Designing a minibinder against a CBS domain from Euzebya

The surface this binder covers is a largely helical, partly hydrophobic patch on the CBS domain of a Euzebya inosine-5'-monophosphate dehydrogenase. The binder is a helical protein of 87 residues. All structures here are computed, and the effect of each mutation is inferred from those predictions rather than measured.

Target sequence: MQVQYFMTPDPKVVSPDETVDAAWDRMASIQAHHLPVVEDGVLIGIISDRDLRDDLDGLVRDVMTREPITVRPEDGLIEAGKVLLSNQINAVPVVDGNGILVGVLTTTNCLIAMIQLNHELELARS

Starting binder sequence: MSKEEIIKEFRKVVREFRDYLRENMDLEDEDVRNAYEFIEKLIKKEEVDFNDFIKANFYAGILATYGDERVLEFWSELLRLAEAFGQ

The two are predicted to dock like this:
């Protein structure tokens, strides 16, 4: 089970040059609590709804968390799930070897993967 | 089942799982310890939400890969309850 088979591909993102208000609107439109910040396809940060309460006229680059926790598309799903658990986060950006954002792995994605694993283990039990 | 009934059953299964881990698995093992510590905190929570169901399932699923048949049974029940709660 690999991250790339369970992640949400083509995630909605924001640019570092967008306003905090625009990022807020985008989060609201998709009911998300976080958005990856990308520049030329490269992940450079993450912004959350907590970051938005302080300065609606500011730029995303000024409030974003730099160097966010990430996983790779070829990582094991279990190990990536442990990253979510150990860091107490519900979503993690998925980046390739060049730092290009290719998806987001969520706790809901992990639950779907756990359903598949449970089915496989139940079939092996006799 | 109502959501209230699902939560009640979830709490029962979680307590039984906690007791099983303590009595039958190696708490020096990091994965076992992390699951146990999460479950201890969960038992003390006044209100549970869907994220609690998801996390409990993930911890149980990790431990089920160890091959313990009883852990697989706990996990399968926790998964059934998570599915019902998410409806």
């Amino acid at each position: 089970m690999q991250v790339q088979y369970f992640m949400t591909p083509d995630p909605k993102v924001v640019s570092p040059d967008e306003t905090v208000d625009a990022a807020w609107d985008r989060m609201a439109s998709i009911q998300a609590h976080h958005l990856p910040v990308v520049e030329d396809g490269v992940l450079i940060g993450i912004i959350s709804d907590r970051d938005l309460r302080d300065d609606l006229d500011g730029l995303v680059r000024d409030v974003m968390t730099r160097e966010p926790i990430t996983v790779r598309p070829e990582d094991g799903l279990i190990e990536a799930g442990k990253v979510l658990l150990s860091n107490q986060i519900n979503a993690v950006p998925v980046v390739d070897g060049n730092g290009i954002l290719v998806g987001v792995l969520t706790t809901t994605n992990c639950l779907i993967a756990m359903i598949q694993l449970n089915h496989e283990l139940e079939l092996a039990r006799s | 089942m109502s959501k209230e009934e699902i939560i009640k059953e979830f709490r029962k299964v979680v307590r039984e799982f906690r007791d099983y881990l303590r009595e039958n698995m190696d708490l020096e093992d990091e994965d076992v310890r992390n699951a146990y510590e999460f479950i201890e905190k969960l038992i003390k929570k006044e209100e549970v939400d869907f994220n609690d169901f998801i996390k409990a399932n993930f911890y149980a699923g990790i431990l089920a890969t160890y091959g313990d048949e009883r852990v697989l049974e706990f996990w399968s029940e926790l998964l059934r309850l998570a599915e019902a709660f998410g409806q």

At the start, the binder's third helix lies against target residues including Leu85, Leu111 and Met114, while its fourth runs along the stretch from Met114 to Arg125. Every mutation is in the binder, and each design is built on and compared with the best design so far.

Problem: Glu69, in the binder's fourth helix, only grazes the target's Arg125. What does E69M do?

Solution: The design is expected to be a weaker binder and is set aside. Methionine rests against Arg125, but the added contact probably does not make up for removing a negative charge near a positive one.

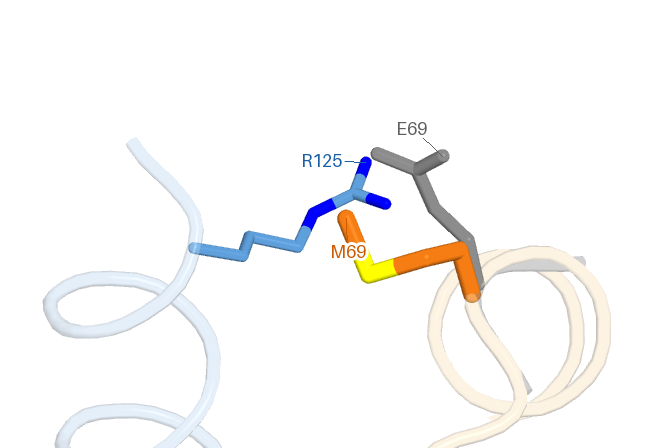
E69M beside Arg125, with the old side chain in gray, the new one in orange and target residues in blue, as in all close-ups. Throughout, dashed lines are the polar contacts of just the one model drawn; the text goes by what most predictions agree on, which may be fewer bonds.

Problem: Asn51, in the binder's third helix, makes faint contact with the target's Asn90 and Thr107. What follows from N51Q?

Solution: A stronger binder is expected, and this becomes the best design so far. Gln51 lies against Asn90 and hydrogen-bonds to Thr107, while the binder's Lys55 gains a hydrogen bond to Asn90. The extra methylene seems to bring the amide within reach of these polar partners.

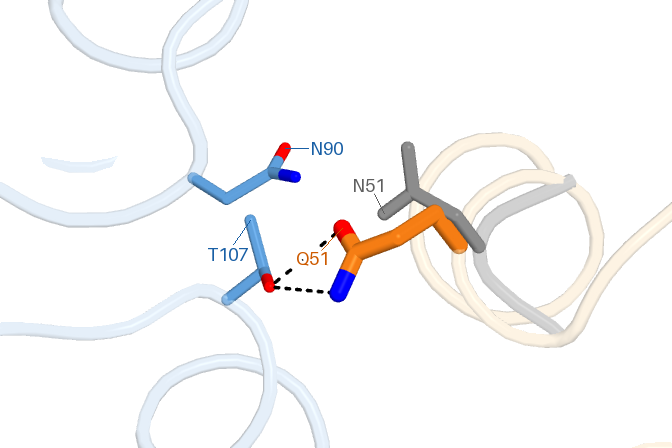
N51Q with the target's Asn90 and Thr107.

Problem: In the fourth helix, Glu69 now forms a salt bridge with the target's Arg125, and Glu83 leans on its Ile115. How do E69D and E83P fare together?

Solution: Expected binding is about the same, so neither is kept. Asp69 touches Arg125 without the salt bridge, and Pro83 has no lasting contact with the target. The binder's Glu73 pairs with Arg125 instead, which may offset the losses.

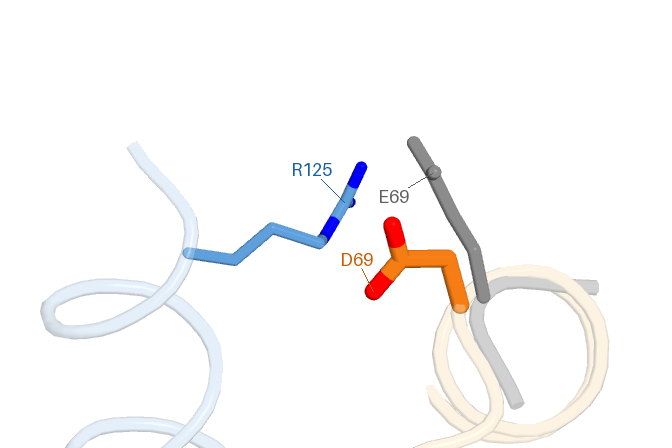
E69D with the target's Arg125.

Problem: Gly61, in the third helix, just brushes the target's Met114. What happens with G61I?

Solution: This design is expected to bind more weakly and is dropped. Ile61 reaches the target's Ile78 and Met114, but the binder's Ser76 loses its hydrogen bonds to Asn118 and Glu122, and its Leu72 leaves Arg125. The added bulk may shift the fourth helix away from its partners.

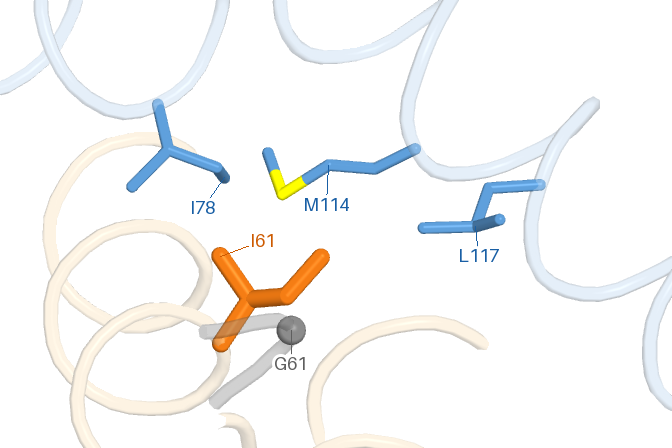
G61I with the target's Ile78, Met114 and Leu117.

Problem: Trp75, in the fourth helix, covers the target's Met114, Leu117, Asn118 and Leu121. What is the effect of W75I?

Solution: The result is expected to be a much weaker binder, so tryptophan stays. Ile75 manages only a glancing contact with Asn118. A short, branched side chain apparently cannot span the surface that a broad ring covers.

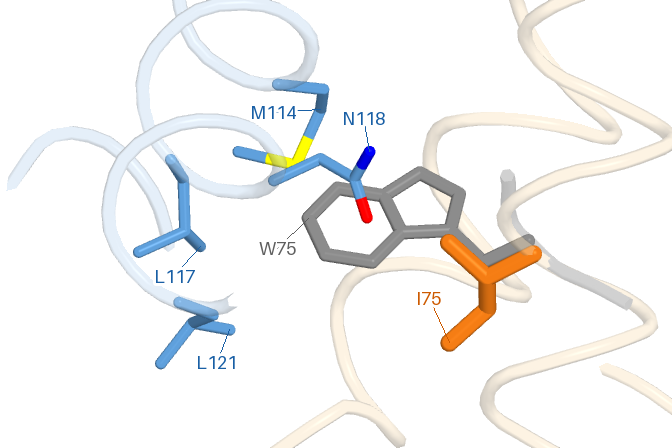
W75I with the target's Met114, Leu117, Asn118 and Leu121.

Problem: In the third helix, Ile54 sits on the target's Thr107 and Leu111, and Phe58 contacts its Ile78, Gly81, Leu85, Cys110 and Met114. What do I54F and F58H do together?

Solution: A far weaker binder is expected, and both are discarded. The prediction cannot place the binder reliably, so its new contacts are unknown. Phenylalanine might crowd position 54, or polar histidine might suit the hydrophobic pocket poorly, but the two effects cannot be separated.

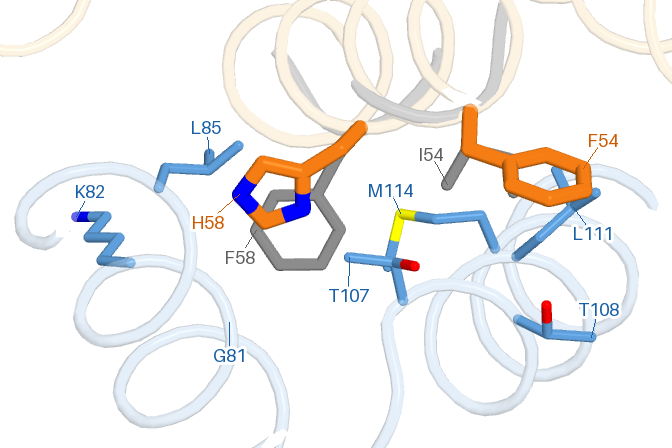
F58H and I54F laid onto the earlier design's pose, with target residues including Leu85, Thr107, Leu111 and Met114.

Problem: Ile62, in the third helix, touches the target's Ile78 and Lys82. How does I62V compare?

Solution: It is expected to be an equally good binder, near enough, and isoleucine remains. Val62 keeps Lys82 but gives up Ile78, suggesting that this contact with Ile78 contributes little.

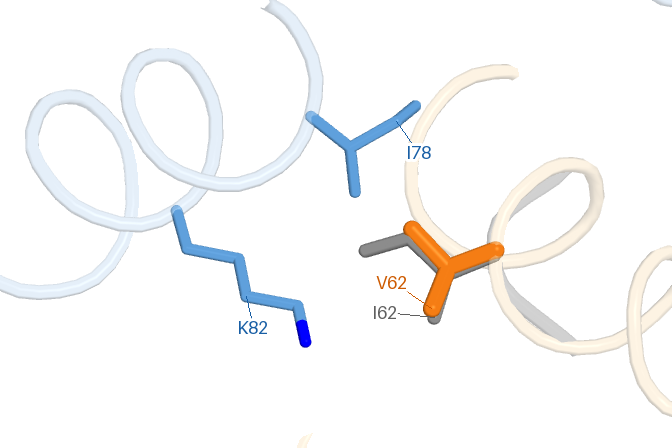
I62V with the target's Ile78 and Lys82.

Problem: Besides Ile62 on the target's Ile78 and Lys82, the binder has Leu79, in its fourth helix, against Ile115 and Asn118. What comes of I62E with L79T?

Solution: The pair is expected to make a weaker binder and is not carried forward. Both positions keep their partners, and Glu62 adds a salt bridge to Lys82, although the binder's Leu72 loses Arg125. Either a charge beside Ile78 or a smaller, more polar side chain against Ile115 could be the cost.

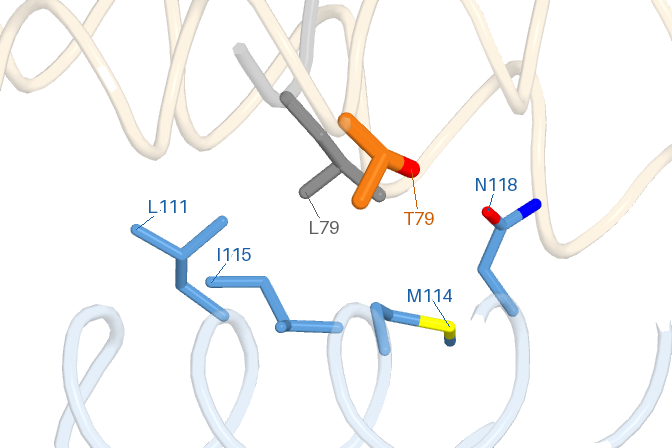
L79T with the target's Leu111, Met114, Ile115 and Asn118.

Problem: Ala64, in the third helix, lightly touches the target's Leu121, and Ser76, in the fourth, hydrogen-bonds to its Asn118 and Glu122. What happens with A64E and S76N?

Solution: This design is expected to be a much weaker binder, and neither mutation is kept. Glu64 still only skims Leu121, and Asn76 bonds to the same partners as serine. The contacts do not explain the drop.

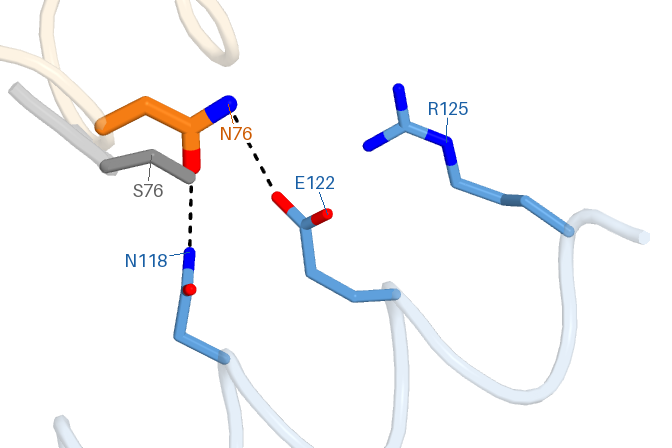
S76N with the target's Asn118, Glu122 and Arg125.

Problem: Asp31, in the second helix, forms a salt bridge with the target's Lys82, while Ile54 rests on its Thr107 and Leu111. What do D31E and I54V bring?

Solution: Weaker binding is expected, so both are left behind. Glu31 preserves the salt bridge and Val54 has the same neighbors as isoleucine. A looser fit at 54 or a more flexible acid at 31 is plausible, but the contacts point to neither.

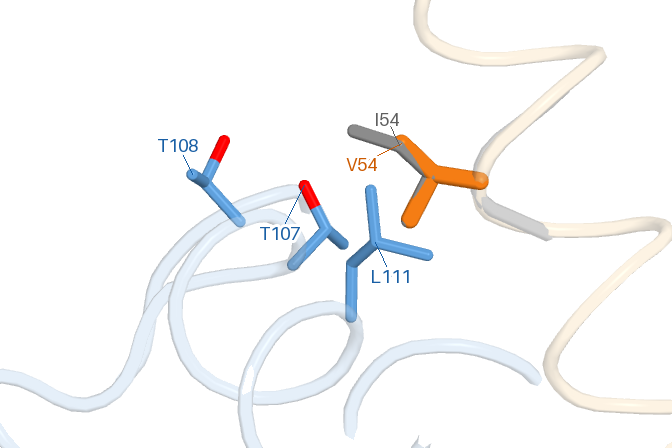
I54V with the target's Thr107, Thr108 and Leu111.

Problem: The binder's Ser76 bonds to the target's Asn118 and Glu122, and its Leu79 meets Ile115 and Asn118. How does a design with S76I and L79H fare?

Solution: It is expected to be a far weaker binder and is discarded. No trustworthy arrangement of the complex emerges. Isoleucine cannot make serine's side-chain hydrogen bonds, and histidine brings polarity next to Ile115, so either or both could be responsible.

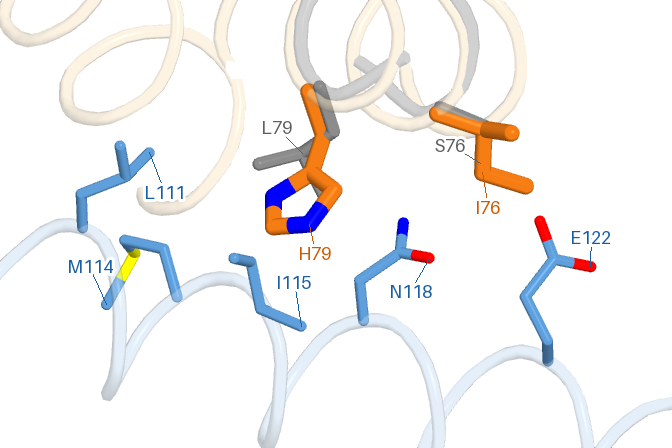
L79H and S76I laid onto the earlier design's pose, with target residues including Ile115, Asn118 and Glu122.

Problem: In the third helix, Phe50 contacts the target's Leu111, while Gln51 touches its Asn90 and hydrogen-bonds to Thr107. What results from F50Y and Q51M?

Solution: A weaker binder is expected, and the best design so far stands. Tyr50 hardly reaches Leu111. Met51 touches Asn90 and Thr107 but loses the hydrogen bond, and the bond from the binder's Lys55 to Asn90 also disappears. This fits a role for the polar network, though the tyrosine may share responsibility.

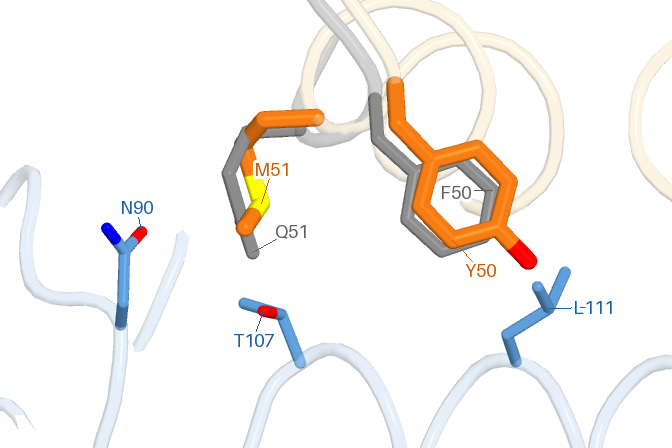
Q51M and F50Y with the target's Asn90, Thr107 and Leu111.

Problem: Ile43, in the second helix, makes no consistent contact with the target, whereas Phe58 sits among its Ile78, Gly81, Leu85, Cys110 and Met114. What do I43L and F58L do?

Solution: The design is expected to be a stronger binder, and both mutations are carried forward. Leu43 also stays clear of the target. Leu58 keeps Leu85, Cys110 and Met114, trading Ile78 and Gly81 for Thr107. Leucine may fit the pocket more comfortably while keeping it hydrophobic, but Leu43 could also help from within the binder.

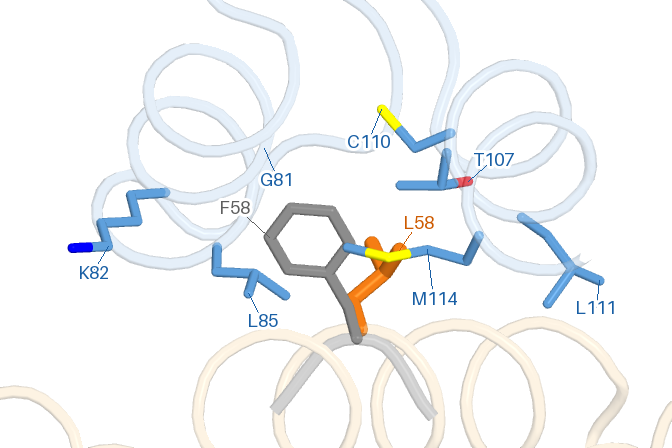
F58L with target residues including Leu85, Thr107, Cys110 and Met114.

Problem: In the fourth helix, Trp75 now lies on the target's Met114, Leu117 and Asn118, and Glu83 scarcely meets its Ile115. What is the outcome of W75F with E83L?

Solution: Together they are expected to give a stronger binder, the new best design so far. Phe75 keeps those partners and reaches Leu121, while Leu83 settles against Leu111 and Ile115. Retaining a ring at 75 and offering a nonpolar side chain to a nonpolar patch at 83 both make chemical sense, and neither can be credited alone.

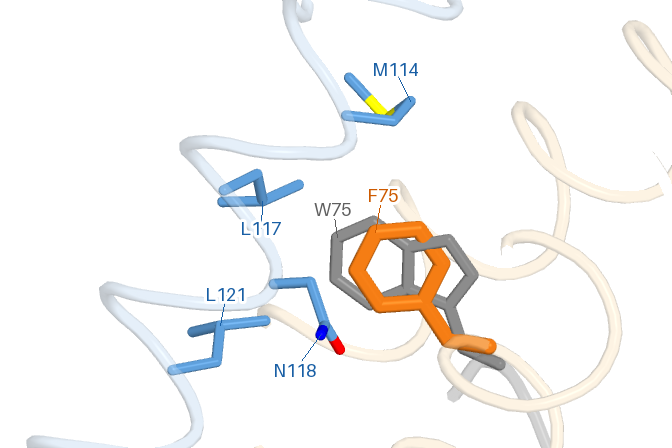
W75F with the target's Met114, Leu117, Asn118 and Leu121.

Problem: The binder's Glu69 rests against the target's Arg125, and its Phe75 spans Met114, Leu117, Asn118 and Leu121. What follows from E69L and F75I?

Solution: This is expected to be a much weaker binder, so neither is adopted. Leu69 loses touch with the target, and Ile75 only grazes Asn118. Isoleucine at 75 was very costly on its own earlier, so losing the ring is probably the main cause, with the missing charge perhaps adding to it.

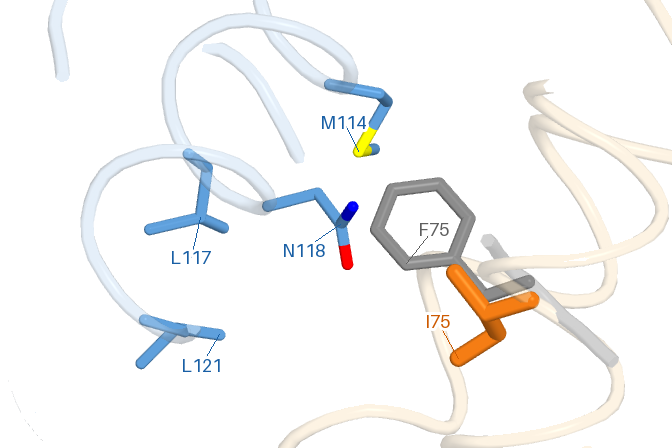
F75I with the target's Met114, Leu117, Asn118 and Leu121.

Problem: Glu73, in the fourth helix, makes only slight contact with the target's Arg125. What does E73D change?

Solution: The design is expected to be a comparable binder, and glutamate stays. Asp73 forms a salt bridge with Arg125, and the binder's Glu69 gains a backbone hydrogen bond to it. Arg125 lies at the target's chain end, where exposure to water and flexibility may limit the value of extra bonds.

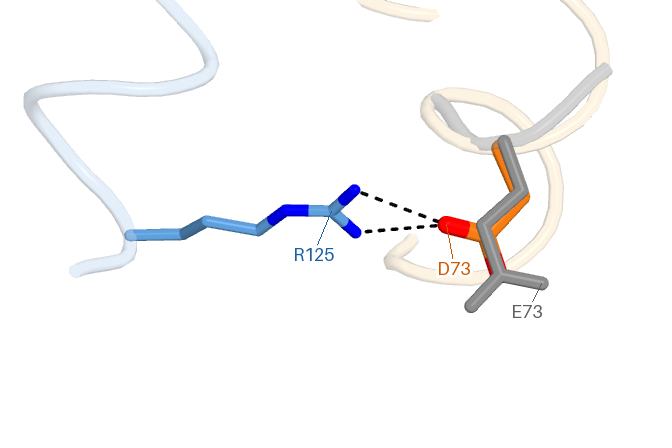
E73D with the target's Arg125.

The best design overall carries I43L, N51Q, F58L, W75F and E83L. It is expected to be a much stronger binder than the starting design, and its interface is predicted with confidence.

Final binder sequence: MSKEEIIKEFRKVVREFRDYLRENMDLEDEDVRNAYEFIEKLLKKEEVDFQDFIKANLYAGILATYGDERVLEFFSELLRLALAFGQ

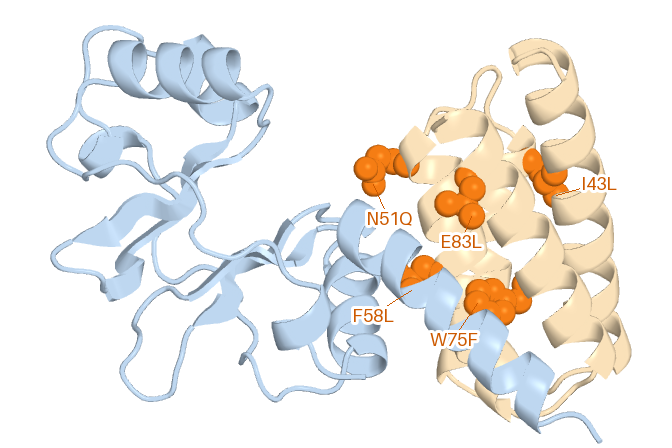
The final complex, with the target in pale blue, the binder in pale orange and side chains that differ from the start as orange spheres.

The predictions favor a hydrophobic center on the binder's third and fourth helices. Position 75 does best with an aromatic ring across the target's Met114, Leu117, Asn118 and Leu121. The best design also has Leu58 between the target's Leu85, Cys110 and Met114, Ile54 on its Thr107 and Leu111, and Leu79 and Leu83 along its Ile115, although mutations at these positions were only tried in pairs. Position 62 accepts isoleucine or valine.

Around this center, the predictions favor glutamine at 51 to reach the target's Asn90 and Thr107, and an acidic residue at 69 near its Arg125. The best design also retains Ser76, bonded to the target's Asn118 and Glu122, and Asp31, paired with its Lys82. The clearest things to avoid are isoleucine at 75 or 61 and methionine at 69. Paired mutations also counsel caution with polar residues at 58 or 79 and larger ones at 76. An added contact or salt bridge does not by itself mean stronger predicted binding.